We begin with a nanobody that has no settled place on its target, a bacterial peptidoglycan binding-like domain-containing protein: the modelling cannot say with confidence how the two fit together. None of these binders has been made or assayed, so every structure and outcome is a prediction.

Here is the target: MKEDGLAGEVTRAKLNNAYNTRSSAKVNNSWVARLQAACNAQGFSNQTVDGIAGKNTLAGCPTCRIGARGDITKLIQERLNNLGYDCGSVDGIFGGKTETAVKACQEAHELQADGVVGQNTWRVLLGL

And here is the starting nanobody: QVQLAETGGGLVQPGGARTLSCAASESISSFNKMGWYRQAPGKPRELVAEIYKSGGTNYGDSLKGRFTISRDNAANTVNLQMNNLAPEDTALYYCNAFRIKDDPSDDYWGQGTQVTVSS

Predicted starting complex, target first:
């Protein structure tokens, strides 16, 4: 069973858009396609799996926090590592290292550093 | 503009059940997801449950099985059924709705409804 998600959103995502554009790690089309497929499989969306991150992809991304596990958590960990926020191993278990990496990412993008991957943090991960 | 109104709170005995309802000023199908959060005094707000337009659900830690979120399109409400309530569930319960726009996204909150579980 692949159930990811939990609460949290910071209202400052608009101010971070320029920062995301300057990120050294680009969004990988294969990674986006895997995310789209996982979100569809878990009932969070019904979107085309095309590897293009857009508003439909963002709208289907679940809230994830400590305690989450599954394919979407693996994808979060892969992307955070790719962006330079070390999660350790990509084990699909949202634990303390993943939470710390999320908080670091949030601080760097002027979001509330609550360790919760909500819609504003997903915008960062998707390069939006 | 979007207004969310919570009902169904009140005093309940331990082991009891309660249904919260959130009515929206727009069609609930217009939101990408809706959900319930709660905040007890002195504690951070935490996710209780959320439901996506496509039907997926997501629950806070240890709440799945006791709490169930559902959509009632005819009543235009999102409902939270809470079973086996305990004093630890005492909190102000907030309805939340999210709708993605090109840039930025929108997140809407109700004023909250109090659930108090007596000891």
């Amino acid at each position: 069973m692949k159930e990811d998600g939990l609460a949290g959103e910071v209202t400052r995502a608009k101010l971070n858009n320029a920062y995301n554009t300057r990120s050294s790690a680009k969004v990988n089309n294969s990674w986006v396609a895997r995310l789209q497929a996982a979100c569809n499989a878990q009932g969070f969306s019904n979107q085309t799996v095309d590897g293009i991150a857009g508003k439909n992809t963002l709208a289907g991304c679940p809230t994830c926090r400590i305690g989450a596990r599954g394919d979407i958590t693996k994808l979060i960990q892969e992307r955070l590592n790719n962006l330079g926020y070390d999660c350790g191993s990509v084990d699909g278990i949202f634990g303390g290292k993943t939470e710390t990496a999320v908080k670091a990412c949030q601080e760097a993008h002027e979001l509330q550093a609550d360790g919760v991957v909500g819609q504003n943090t997903w915008r960062v991960l998707l390069g939006l | 503009q979007v207004q969310l109104a919570e009902t169904g709170g009140g005093l309940v005995q331990p082991g009891g059940a309660r249904t919260l309802s959130c009515a929206a000023s727009e069609s609930i199908s217009s939101f990408n997801k809706m959900g319930w959060y709660r905040q007890a005094p002195g504690k951070p707000r935490e996710l209780v449950a959320e439901i996506y337009k496509s039907g997926g659900t997501n629950y806070g830690d240890s709440l799945k099985g006791r709490f169930t979120i559902s959509r009632d399109n005819a009543a235009n409400t999102v409902n939270l059924q809470m079973n086996n309530l305990a004093p630890e569930d005492t909190a102000l319960y907030y309805c939340n709705a999210f709708r993605i726009k090109d840039d930025p996204s929108d997140d809407y909150w109700g004023q909250g409804t109090q659930v108090t579980v007596s000891s």

Numbering runs sequentially along each chain, without an antibody scheme. Each round changes the baseline, meaning the best design so far.

The first round makes Ser54→Asn in the binder's CDR2, where the serine has no known partner. The variant is inferior by the score. Trading a hydroxyl for a larger amide leaves the placement uncertain, so contacts cannot tell us why.

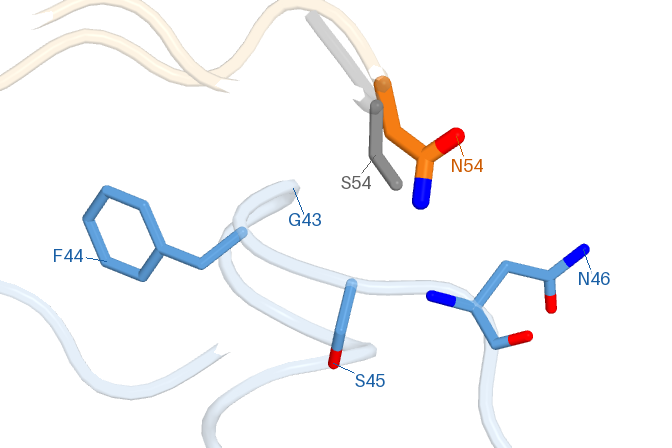
Ser54→Asn, with the old side chain gray, the new one orange, and target Gly43, Phe44, Ser45 and Asn46 blue. Here and below, any dashes link polar atoms that lie close in one sampled model; the text goes by what most predictions agree on, which may be fewer bonds.

Next door we have Gly55→Thr, again with no reliable contacts beforehand. By the score, this is inferior to the start, and the binder remains unplaced. A branched residue may restrict a turn that glycine makes easily.

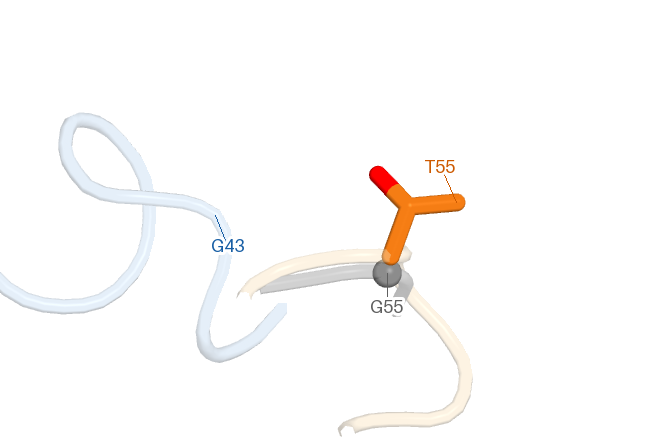
Gly55→Thr, shown with target Gly43.

Gly56→Leu puts a hydrophobic side chain on another CDR2 glycine with no assigned partner. The score finds it inferior. No dependable arrangement emerges, and lost flexibility is only a guess at the cause.

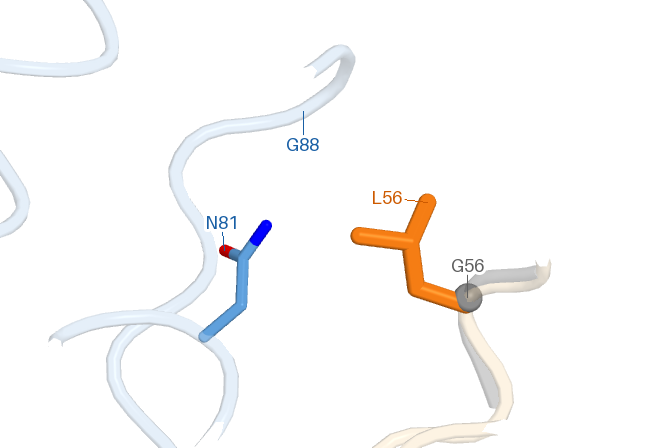
Gly56→Leu in overlaid designs, with target Asn81 and Gly88.

Round four shrinks three polar residues whose contacts are unknown: Asn32→Gly in CDR1, with Ser54→Ala and Asn58→Gly in CDR2. Together they are inferior by the score. The complex stays unresolved, and we cannot divide the blame.

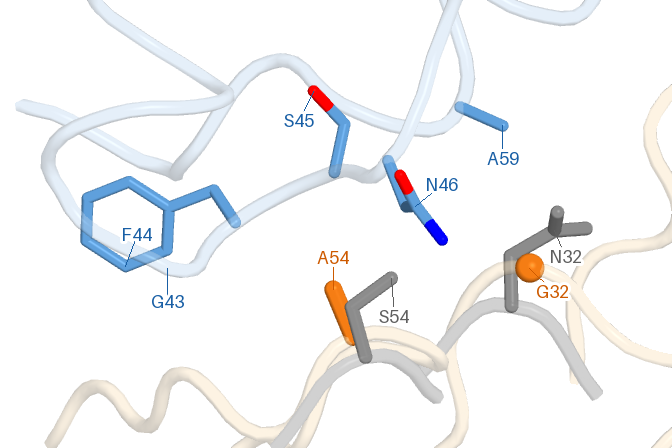
Ser54→Ala and Asn32→Gly, with target Gly43 through Asn46 and Ala59.

Still working from the unplaced starting design, Asn58→Arg introduces a long, positive side chain. The score rates it inferior, and there is no trustworthy interface to explain that.

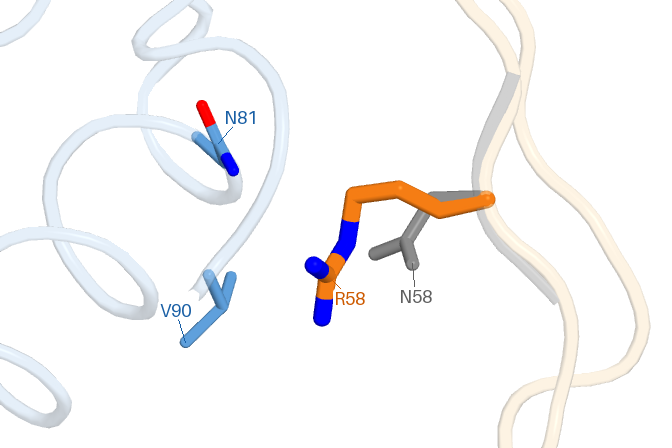
Asn58→Arg in overlaid designs, with target Asn81 and Val90.

What about Asn58→Gln, which keeps that asparagine's amide and adds one carbon? It is inferior by the score, with the binder's position still unclear.

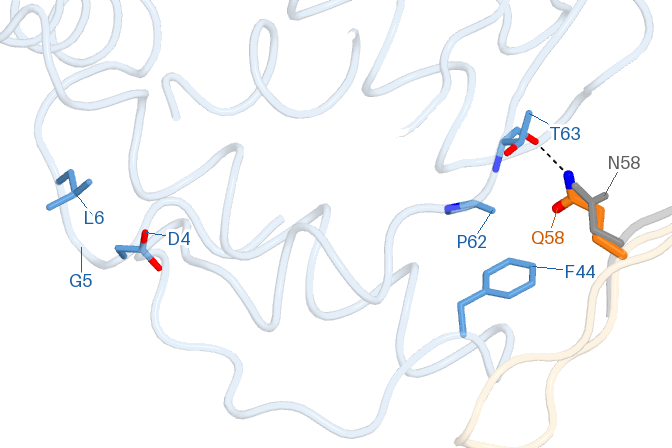
Asn58→Gln, with target residues including Phe44, Pro62 and Thr63.

Round seven combines Glu50→Ser and Tyr59→Val in CDR2 with Phe98→Asn in CDR3, removing a charge and two rings that have no established partners. This combination proves inferior by the score. It finds no definite site, so the cause stays open.

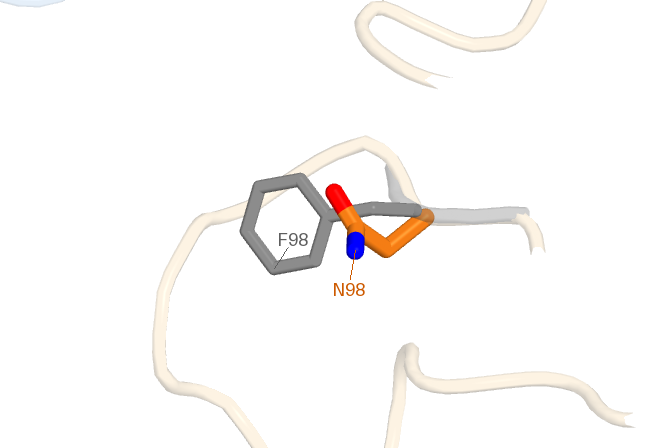
Phe98→Asn in overlaid designs, with no target residue near enough to draw.

Lys101→Asp reverses a charge in CDR3, at a lysine with no dependable contact. The result is far superior by the score and becomes the baseline. The binder now settles onto the target, with Asp101 forming a salt bridge to Lys55 on a target helix. Plausibly, repulsion between two lysines has given way to attraction.

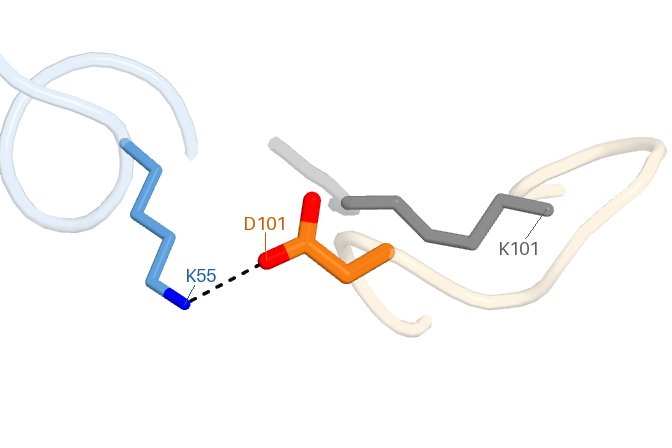
Lys101→Asp, shown with target Lys55.

On this baseline we revisit Asn58→Gln. The asparagine rests against target Phe44 and hydrogen-bonds to the backbone of target Thr63, both in loops. Glutamine comes out inferior by the score. It keeps those contacts, but its neighbours lose theirs: binder Leu47 no longer leans on Thr63, and binder Glu50 gives up hydrogen bonds to that residue's backbone and side chain. The extra length probably nudges this face of the nanobody away.

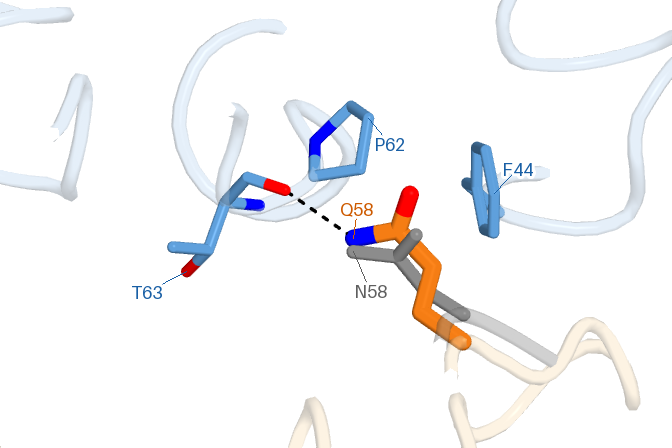
Asn58→Gln, with target Phe44, Pro62 and Thr63.

Asn58→His puts a ring in the same spot beside target Phe44 and Thr63. By the score it is far inferior, and the binder can no longer be placed reliably. The rigid ring may be unable to reproduce the amide's fit and hydrogen bond together.

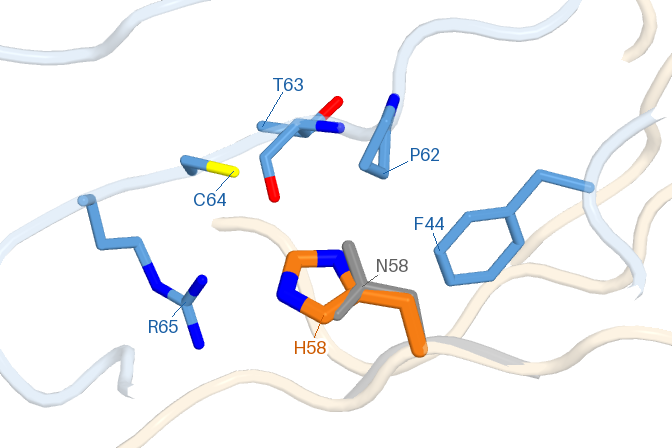
Asn58→His in overlaid designs, with target Phe44 and Pro62 through Arg65.

Tyr52→Trp enlarges a CDR2 residue that lies against target Phe44 and Gly60 and hydrogen-bonds to the backbone of target Cys61. This variant is far inferior by the score. The defined binding arrangement disappears, which suggests that tryptophan is too bulky so close to the target's main chain.

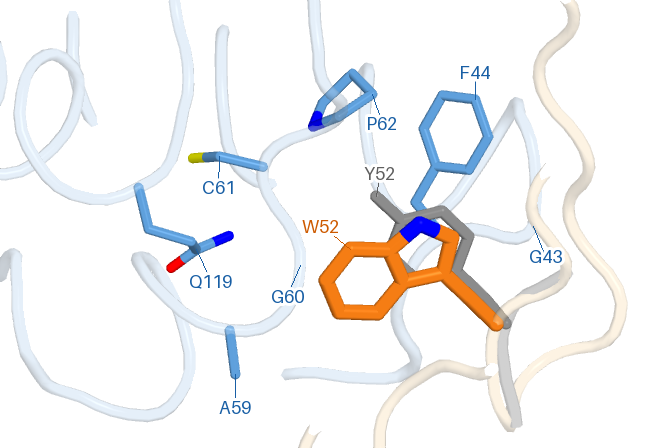
Tyr52→Trp in overlaid designs, with target residues including Phe44, Gly60 and Cys61.

Over in CDR1, Asn32→Gln lengthens a side chain that touches Ala59 on the target helix. The score places it as inferior to the baseline. Glutamine still meets Ala59, so the contacts leave the difference unexplained.

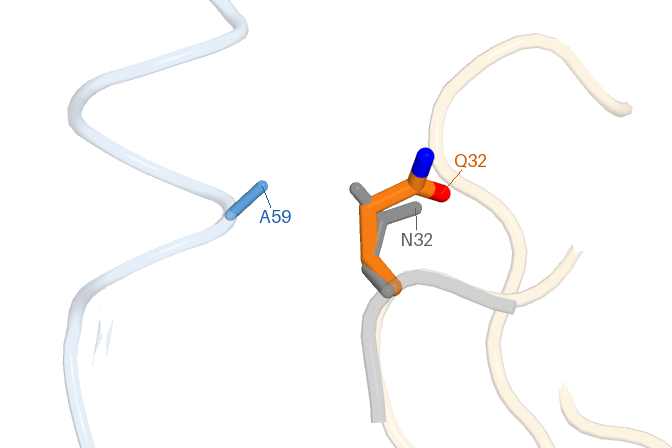
Asn32→Gln, shown with target Ala59.

Round thirteen brings Tyr52→Leu, Ser54→Ala and Ser105→His. The tyrosine engages target Phe44, Gly60 and Cys61, Ser54 sits against target Ser45, and Ser105 in CDR3 has no lasting contact. The trio is superior by the score, and all three carry forward. Leu52 stays against Phe44 and Gly60 without the bond to Cys61, Ala54 keeps Ser45, and His105 finds no steady partner. Meanwhile target Thr63 gains a hydrogen bond from binder Lys33 and close contact with binder Glu50. Smaller side chains may let CDR2 seat more snugly, although no single change can claim the gain.

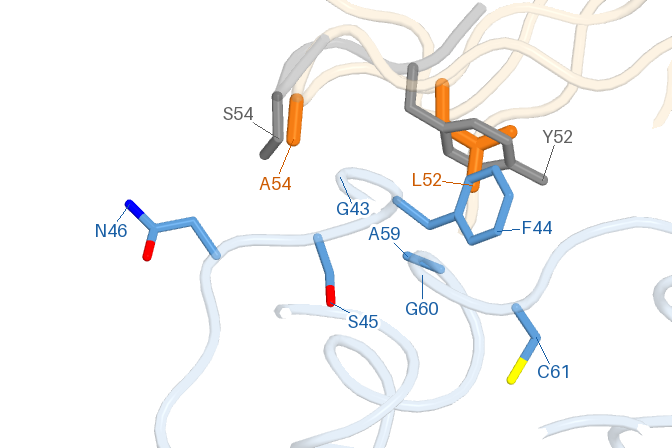
Tyr52→Leu and Ser54→Ala, with target residues including Phe44, Ser45, Gly60 and Cys61.

Gly55→Lys adds a long, charged side chain where the binder only grazes target Gly43. It is inferior by the score. Lysine also just brushes Gly43, while the backbone of binder Tyr59 picks up a hydrogen bond to target Arg65. As with threonine earlier, the cost may lie in losing glycine's backbone freedom.

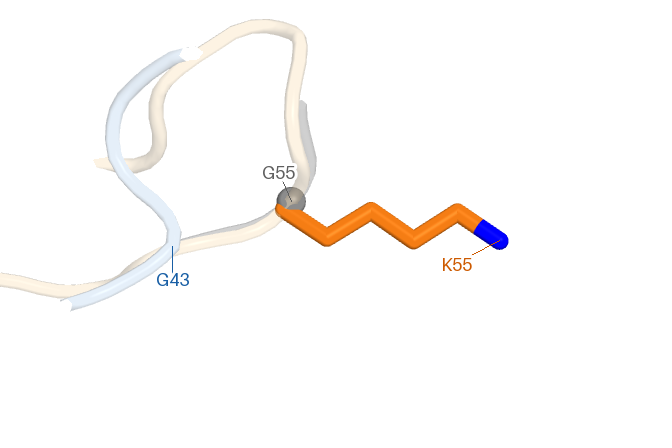
Gly55→Lys, shown with target Gly43.

In CDR3, Ile100→Val removes a carbon from a residue nestled against target Lys55 and Leu58. The score judges valine superior, so it joins the baseline. It retains both contacts and adds target Ala59, perhaps because a shorter side chain lets the loop lie closer to the helix.

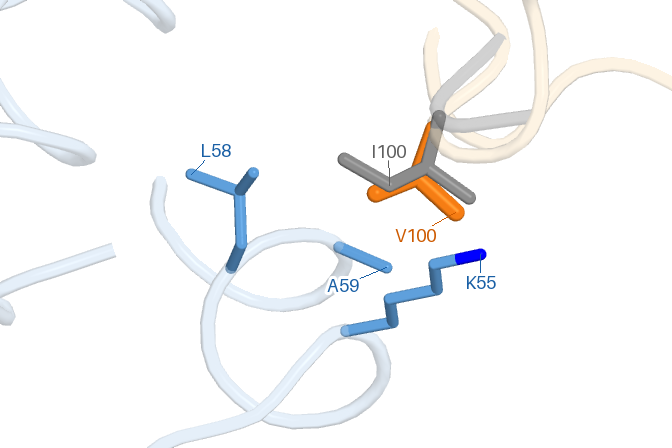
Ile100→Val in overlaid designs, with target Lys55, Leu58 and Ala59.

Pro104→Lys replaces a CDR3 proline that makes no persistent contact with the target. This change is superior by the score and is kept. Lys104 hydrogen-bonds through its backbone to target Gln119, so the benefit may owe more to releasing proline's constraint than to adding a charge.

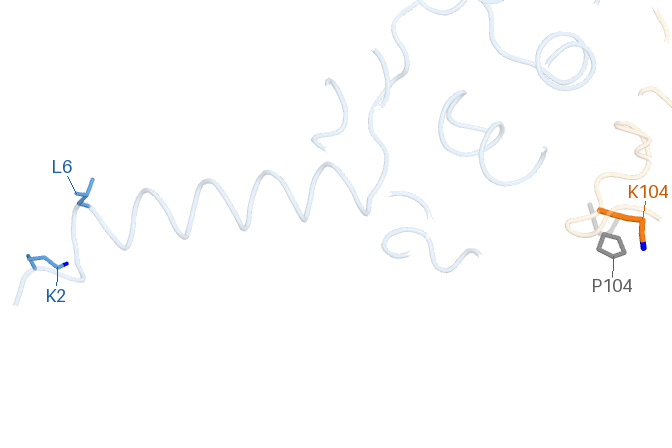
Pro104→Lys, shown with target Lys2 and Leu6.

That gives us the best design overall, far superior to the start by the score and with a confidently predicted interface. It carries Tyr52→Leu, Ser54→Ala, Ile100→Val, Lys101→Asp, Pro104→Lys and Ser105→His.

Here is its sequence: QVQLAETGGGLVQPGGARTLSCAASESISSFNKMGWYRQAPGKPRELVAEILKAGGTNYGDSLKGRFTISRDNAANTVNLQMNNLAPEDTALYYCNAFRVDDDKHDDYWGQGTQVTVSS

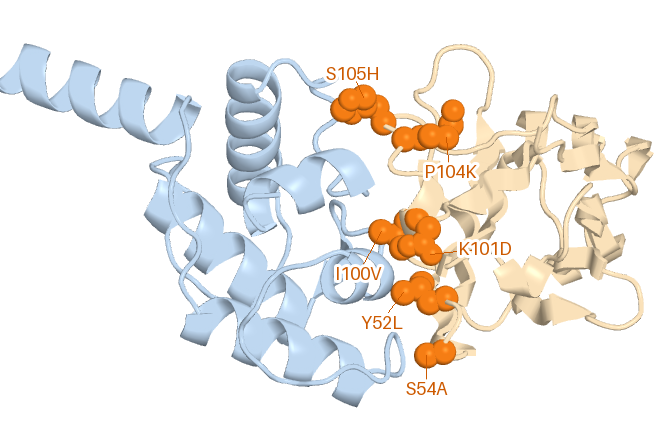
The whole final complex, with the target pale blue, the binder pale orange, and side chains that differ from the start as orange spheres.

So what does this target want? Along its loops, the predictions favor compact binder side chains: Leu52 against target Phe44 and nearby helical Gly60, and Ala54 against target Ser45, though these two arrive together. Target Thr63 is a hub, held by binder Lys33, Leu47, Glu50 and Asn58, where the short amide outperforms every single replacement tried.

Along the helices, the predictions favor small, hydrophobic Val100 against target Lys55, Leu58 and Ala59, flanked by binder Phe98 and Asn32. They prefer aspartate to lysine at 101, although its salt bridge is not among the final contacts. Farther along CDR3, Asp103 pairs with target Arg123, Asp107 and the Lys104 backbone bond to target Gln119, and the His105 backbone now reaches target Gln119 and Asn120.

The modelled results argue against proline at binder position 104, tryptophan at 52, longer side chains at 32 and 58, and replacing the glycines at 55 and 56.